# Designing a minibinder for 4-amino-4-deoxy-L-arabinose transferase

The target is 4-amino-4-deoxy-L-arabinose transferase from Actinomycetes bacterium.

Target sequence (possibly a single domain): MDQALEGLVPRLEAAQPKCGATAVIAIDGRSGSGKTFLADRLVDACGAQIIRLEDLYGGWDGLDAGVDRAADALNSIASGIDPVSVPEFNWQTQQWDEPRVLAPSPLLIIEGCGAGASELAQWTSLLICVESDSETRKDRAQTRPDWPVFADHWDGWAAQEAAHIAASSVESRADVVVSN

Starting binder: QIIIDVDPDTGDVYVFFRDPDDDDDIAEVVYYDAEDGQLYYADDDVDEDEYEKQYQAALLIAALFIANQ

Computed backbone of the complex, before any changes:
């Protein structure tokens, strides 16, 4: 067990960087699939930096806008800009907080529905897609603290997710699919 | 394409190689049995040269799911 972990972490960290000196791991998946759980474990195991697309969406109709903002951040990293500022949307106040400074890192995780967008592919070293069936995903979402608000937006958000996954062929392009 | 299948009821983990264009061409690489806590590796060689990056990432992901039981 522990020997497998010890052997794999350096190899993942040696992934070919495609975003300047940074290797980007994209974790895509629909709401309720478990992508946040996976991303958090990878951050802990590898010491990676993370961009969470939920901080970039800017609202319930903002999936594509969030991808655009992620592309801006990756372009800045690839251009050698240091420090890079990443927008941070506050869902409680529905306002933009002060941008977060992203520390330089050899390994960056981008997590959220949209992380596998074709617009980000030029910078992405590894694409992970996290899947679950729609009933399981909705059941999990209903246990979230924000479900009373999310319930009103579930269908509209699901439509944006489906459009994104189809338009970017995320499921077939993924290097790794996690069925959860 | 590497598939990591986590059984939510048992905690068992299966890792497969799959051709995304041919669902019937599947090779199991690793199985984690949550009851005995052991990893089982397939004896058959997988074409690791073609999927080395994905294979290493899949093993890391499987190990993380197992280690955080």
């Amino acid at each position: 067990m522990d020997q497998a972990l010890e052997g794999l972490v350096p190899r993942l960290e040696a992934a070919q960087p495609k975003c300047g000196a940074t290797a980007v791991i994209a974790i895509d998946g629909r709401s309720g699939s478990g992508k946040t759980f996976l991303a958090d474990r990878l951050v802990d195991a590898c010491g990676a930096q993370i961009i969470r697309l939920e901080d970039l969406y800017g609202g319930w109709d903002g999936l594509d806008a969030g991808v655009d903002r992620a592309a801006d951040a990756l372009n800045s990293i690839a251009s050698g800009i240091d420090p890079v500022s990443v927008p941070e949307f506050n869902w409680q106040t529905q306002q933009w907080d002060e941008p977060r400074v992203l520390a330089p890192s050899p390994l960056l995780i981008i997590e959220g529905c949209g992380a596998g967008a074709s617009e980000l592919a030029q910078w992405t070293s590894l694409l992970i897609c996290v899947e679950s069936d729609s009933e399981t995903r909705k059941d999990r979402a209903q246990t979230r603290p924000d479900w009373p608000v999310f319930a009103d937006h579930w269908d509209g958000w699901a439509a944006q997710e489906a459009a994104h996954i189809a338009a970017s062929s995320v499921e077939s392009r993924a290097d790794v699919v996690v069925s959860n | 394409q590497i598939i990591i299948d986590v059984d939510p009821d048992t905690g068992d983990v299966y890792v497969f190689f799959r051709d995304p264009d041919d669902d019937d061409d599947i090779a199991e690489v690793v199985y984690y049995d949550a009851e005995d806590g052991q990893l089982y590796y397939a004896d058959d060689d997988v074409d690791e040269d073609e999927y080395e990056k994905q294979y290493q990432a899949a093993l890391l992901i499987a190990a993380l799911f197992i280690a955080n039981q």

All structures and changes in binding described here are predictions, not measurements.

## Mutant 1: I2T + I3T + L64K

In the binder's first strand, I2 pairs its backbone with target D175 and V177, and I3 touches V177. Helix residue L64 rests against target R41 and L42 and makes a backbone hydrogen bond to R41. Do these replacements strengthen or weaken the complex?

Prediction: They weaken it, and the starting design stays.

No reliable binding arrangement emerges. Lysine beside the positive R41 may be unfavorable, but the more polar strand could also be responsible.

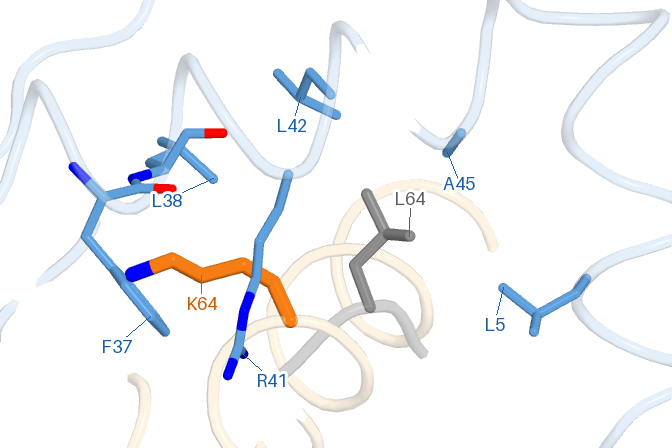
L64K overlaid on the earlier pose, with the old side chain gray, the new one orange, and target residues including L38, R41 and L42 blue. Dashes in these pictures mark polar contacts in a single prediction; some don't hold up in repeat predictions, and the text doesn't count them.

## Mutant 2: L59I

L59, on the binder's helix, touches target L8. How does isoleucine here alter recognition of the target?

Prediction: Recognition is essentially unchanged, so the starting design stays.

I59 still meets L8, probably because the two side chains are similarly large and nonpolar. Binder Q56 gains a hydrogen bond to target R11 and binder L64 reaches target L5, without evident benefit.

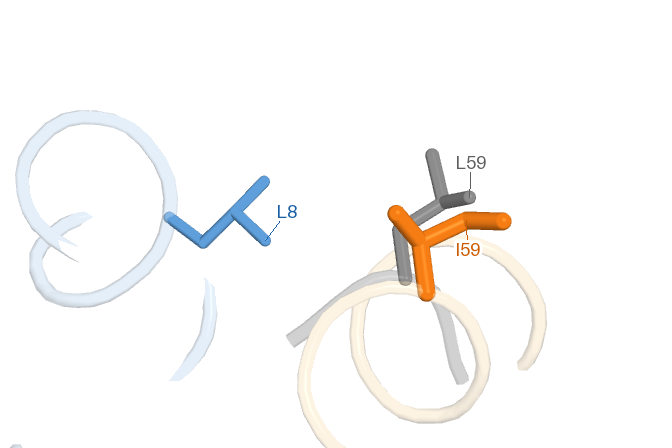
L59I beside target L8.

## Mutant 3: Q1N + I3M

Binder Q1 hydrogen-bonds to the backbone of target E171 and A174, and both Q1 and I3 touch target V177. Are these strand replacements harmful or helpful to the complex?

Prediction: Neither; they are roughly neutral and are not kept.

N1 bonds to the backbone of target S172 and A174, both new residues touch V177, and binder A58 reaches target V176. Similar chemistry seems to do a similar job.

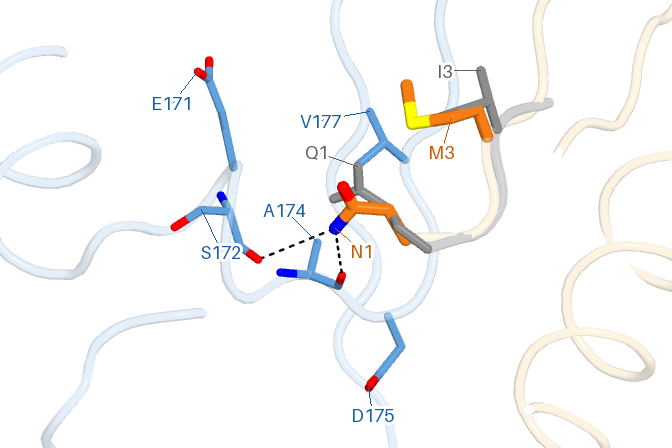
Q1N + I3M with target E171, S172, A174, D175 and V177.

## Mutant 4: L59K + L64I

On the binder's helix, L59 touches target L8, while L64 meets target R41 and L42. Is this variant affinity-enhancing, affinity-reducing or neutral?

Prediction: Affinity-enhancing. It becomes the best design so far.

I64 lacks the backbone bond to R41 but contacts target F37 and L38 as well as R41 and L42. K59 still touches L8, although its charge lies near the like-charged target R11, and binder Q54 loses its hydrogen bond to target D175. The wider nonpolar contact of I64 plausibly outweighs these costs, though it is not tested alone.

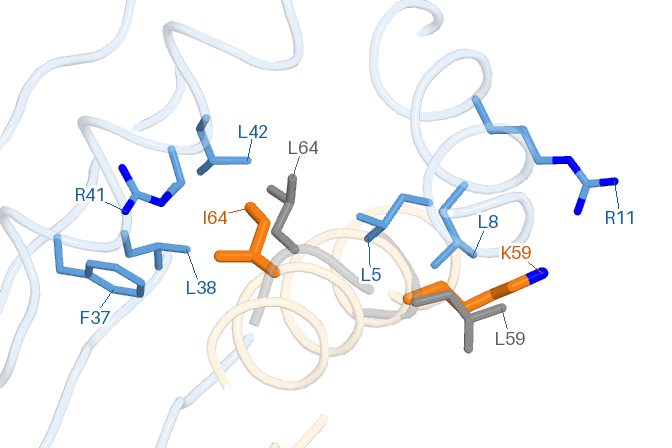
L59K + L64I with target L8, R11, F37, L38, R41 and L42.

## Mutant 5: K53S + K59Q

In the binder's helix, K53 has no consistent target contact, and K59 lies against target L8, near R11. Does replacing both lysines strengthen or weaken the complex?

Prediction: It does neither, and mutant 4 remains the best design so far.

S53 also finds no lasting partner, and Q59 only grazes L8 and R11. Relief of charge repulsion may offset lost packing, or position 59 may simply matter little.

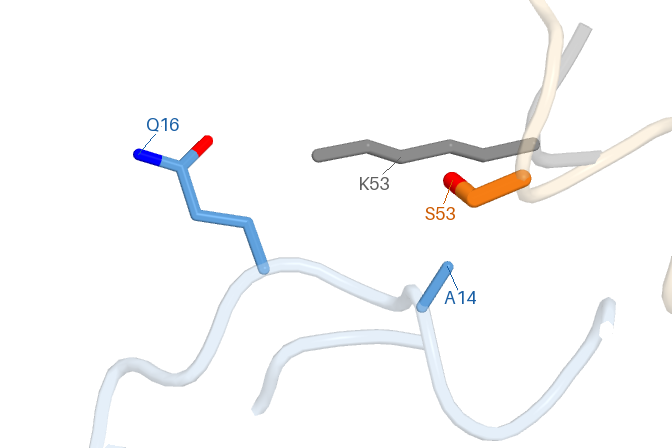
K53S near target A14 and Q16.

## Mutant 6: I2Y

Binder I2 joins the target's strand through backbone hydrogen bonds with D175 and V177. How does tyrosine here alter recognition?

Prediction: Recognition improves, and I2Y is carried forward.

Y2 keeps the same backbone bonds. Binder I61 gains contact with target V176, while binder I3 leaves target V177. Tyrosine suits strands, but these contacts do not clearly explain the gain.

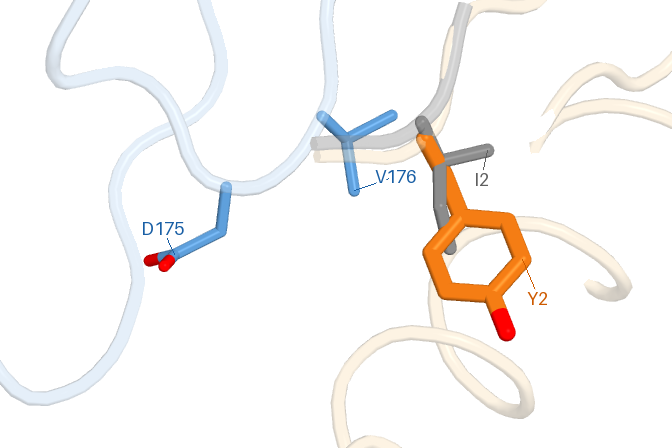
I2Y beside target D175 and V176.

## Mutant 7: Q1M + F65Y

Binder Q1 hydrogen-bonds to the backbone of target E171 and A174 and touches V177. On the helix, F65 meets target F37, V178 and N180. Is this pair of replacements harmful or helpful?

Prediction: Helpful. Both enter the best design so far.

Binder M1 gives up the hydrogen bonds and lies against target S172 and V177. Y65 retains F37 and V178, while binder V6 now touches N180. Nonpolar packing may serve the strand's tip as well as hydrogen bonding does, but either replacement could supply the gain.

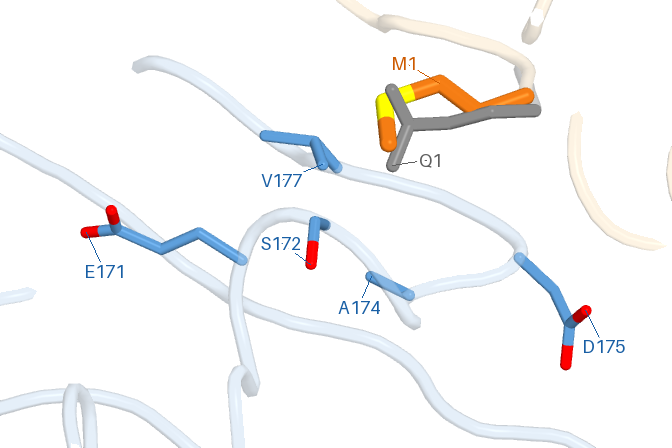
Q1M with target E171, S172, A174, D175 and V177.

## Mutant 8: K59Q + L60A + Y65Q

Along the binder's helix, K59 touches target L8, L60 nestles against L12 and L42, and Y65 meets F37 and V178. Is this variant affinity-enhancing, affinity-reducing or neutral?

Prediction: Strongly affinity-reducing. Mutant 7 remains the best design so far.

The binder has no dependable placement. Since K59Q is tolerated in mutant 5, the likelier cause is the loss of hydrophobic bulk at position 60, position 65 or both.

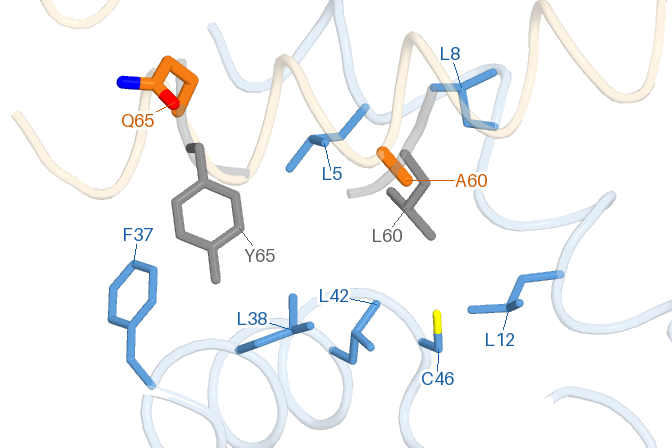
L60A + Y65Q overlaid on the earlier pose, with target L5, L8, L12, F37, L38 and L42.

## Mutant 9: P8Q + A42F + K53L

Binder P8, in a loop, and A42, in the fourth strand, make no lasting target contact. Helix residue K53 just brushes target A14 and Q16. Do these replacements strengthen or weaken the complex?

Prediction: They strengthen it, and all three are carried forward.

L53 settles against target A15 and L126, Q8 grazes target R140 and N180, and F42 has no steady partner. Binder I61 loses target V176. Leucine's fit to a nonpolar patch is the most plausible explanation, although the replacements are not separated.

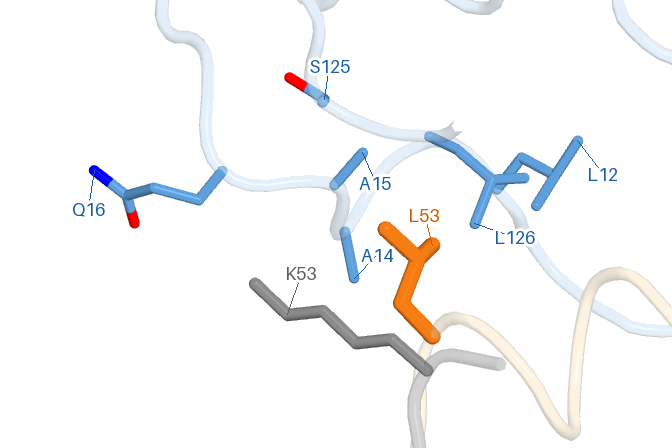
K53L among target L12, A14, A15, Q16, S125 and L126.

## Mutant 10: I4V + D44I

Binder I4 pairs its backbone with target V177 and S179, and its side chain touches V178. Loop residue D44 has no consistent target contact. How do these replacements alter recognition?

Prediction: Recognition improves, making this the best design so far.

V4 preserves the strand pairing but no longer touches V178, which binder I61 now reaches. Binder M1 loses target A174, and I44 makes no lasting contact. The smaller valine may leave room for the helix, but an indirect effect of I44 is also possible.

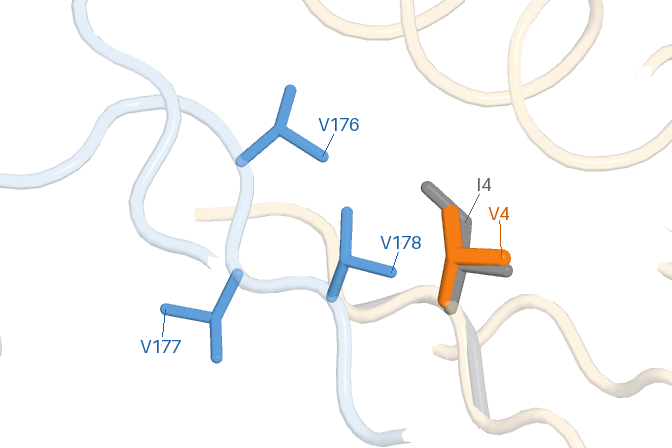
I4V beside target V176, V177 and V178.

## Mutant 11: Q8Y + L53A + I66M

Binder loop residue Q8 skims target R140 and N180. On the helix, L53 contacts target L12, A15 and L126, and I66 touches target M1. Are these replacements harmful or helpful?

Prediction: Very harmful. None is kept.

The binder shifts, and none of the new residues holds a steady contact. Binder E52 loses its salt bridge to target R11, binder Q56 leaves target L8, and binder V6 leaves target N180. Alanine is probably too short for the patch L53 fills, though the other replacements may contribute.

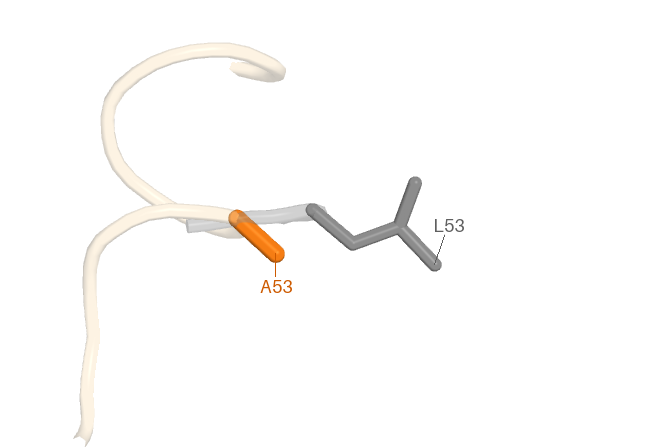
L53A with the earlier binder overlaid on the mutant's pose and no target residues drawn.

## Mutant 12: L60M

Binder helix residue L60 sits among target L5, L8, L12 and L42. Is the methionine variant affinity-enhancing, affinity-reducing or neutral?

Prediction: Sharply affinity-reducing, so L60 stays.

This replacement alone leaves no credible model of the complex. Methionine is nonpolar too, so the site appears to need leucine's compact, branched shape, a reading that also fits L60A in mutant 8.

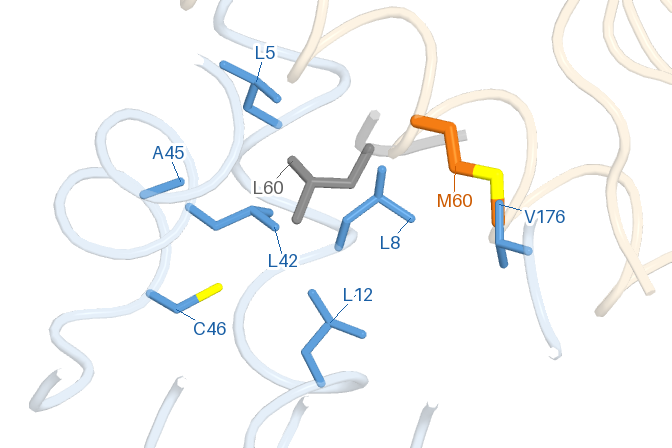
L60M overlaid on the earlier pose, with target residues including L5, L8, L12 and L42.

## Mutant 13: V4A + Q56R

Binder V4 pairs with the backbone of target V177 and S179, while helix residue Q56 lies against target L8 and R11. Do these replacements strengthen or weaken the complex?

Prediction: They weaken it greatly and are dropped.

No well-defined placement remains. Alanine favors strands less than valine or isoleucine does, and arginine may repel R11; either could account for the loss.

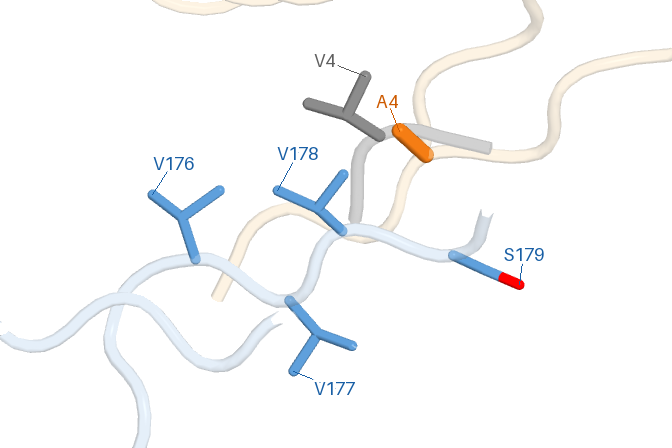
V4A overlaid on the earlier pose, with target V176, V177, V178 and S179.

## Mutant 14: Q56R + A67I + N68V

Binder Q56 touches target L8 and R11. At the helix's end, A67 meets target M1 and N68 meets target F37. How do these replacements alter recognition?

Prediction: Recognition worsens greatly, and the best design so far is unchanged.

The binder's position is again uncertain. Sharing Q56R with mutant 13 makes repulsion from R11 a stronger suspect, although isoleucine and valine could also disturb the helix's end.

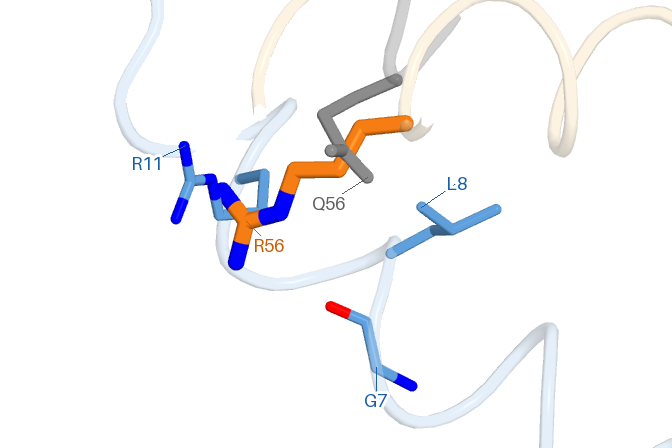
Q56R overlaid on the earlier pose, with target G7, L8 and R11.

## Mutant 15: Q54L + I64A

On the binder's helix, Q54 rests against target D175, and I64 contacts target F37, L38, R41 and L42. Are these replacements harmful or helpful?

Prediction: Very harmful. Neither is kept.

No trustworthy arrangement is found. Alanine probably leaves the patch under I64 unfilled, while leucine at 54 puts a nonpolar group beside an acidic one. Their effects cannot be separated.

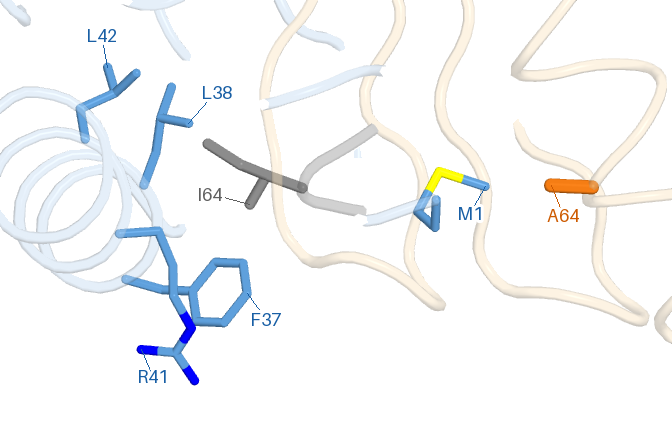
I64A overlaid on the earlier pose, with target M1, F37, L38, R41 and L42.

## The overall best design

Mutant 10 is the overall best, with a confidently modelled interface and far better predicted binding than the start. It carries Q1M + I2Y + I4V + P8Q + A42F + D44I + K53L + L59K + L64I + F65Y.

Final binder: MYIVDVDQDTGDVYVFFRDPDDDDDIAEVVYYDAEDGQLYYFDIDVDEDEYELQYQAAKLIAAIYIANQ

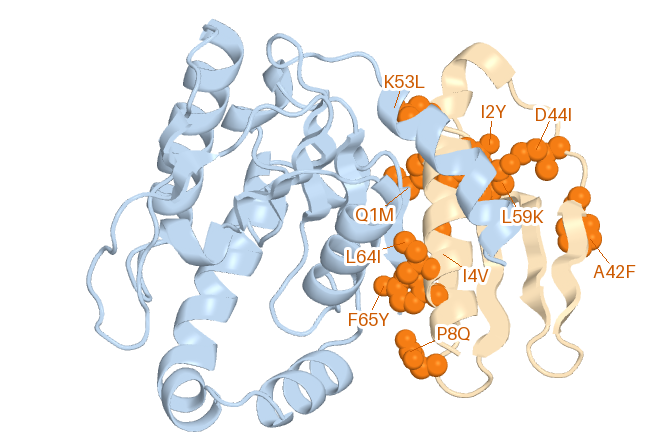
The whole final complex, with the target pale blue, the binder pale orange and side chains that differ from the start as orange spheres.

## What this target wants

The predictions favor a strand paired with the target's edge, alongside a helix with a hydrophobic face. Binder positions 2, 4 and 6 bond to the backbone of target D175, V177 and S179, and strand-forming tyrosine and valine suit them.

On the helix, the clearest preference is leucine at 60, among target L5, L8, L12 and L42. The favored design also has leucine at 53 against target A15 and L126, isoleucines at 61 and 64 around target L38, and an aromatic ring at 65 against target F37 and V178. Binder E52 and Q56 complement target R11, while position 59 tolerates varied side chains.

The models argue directly against methionine at 60. Less certainly, because these occur only in combinations, they discourage alanine at 4, 53, 60 or 64, glutamine at 65, and positive charge at 56 or 64, next to the target's arginines.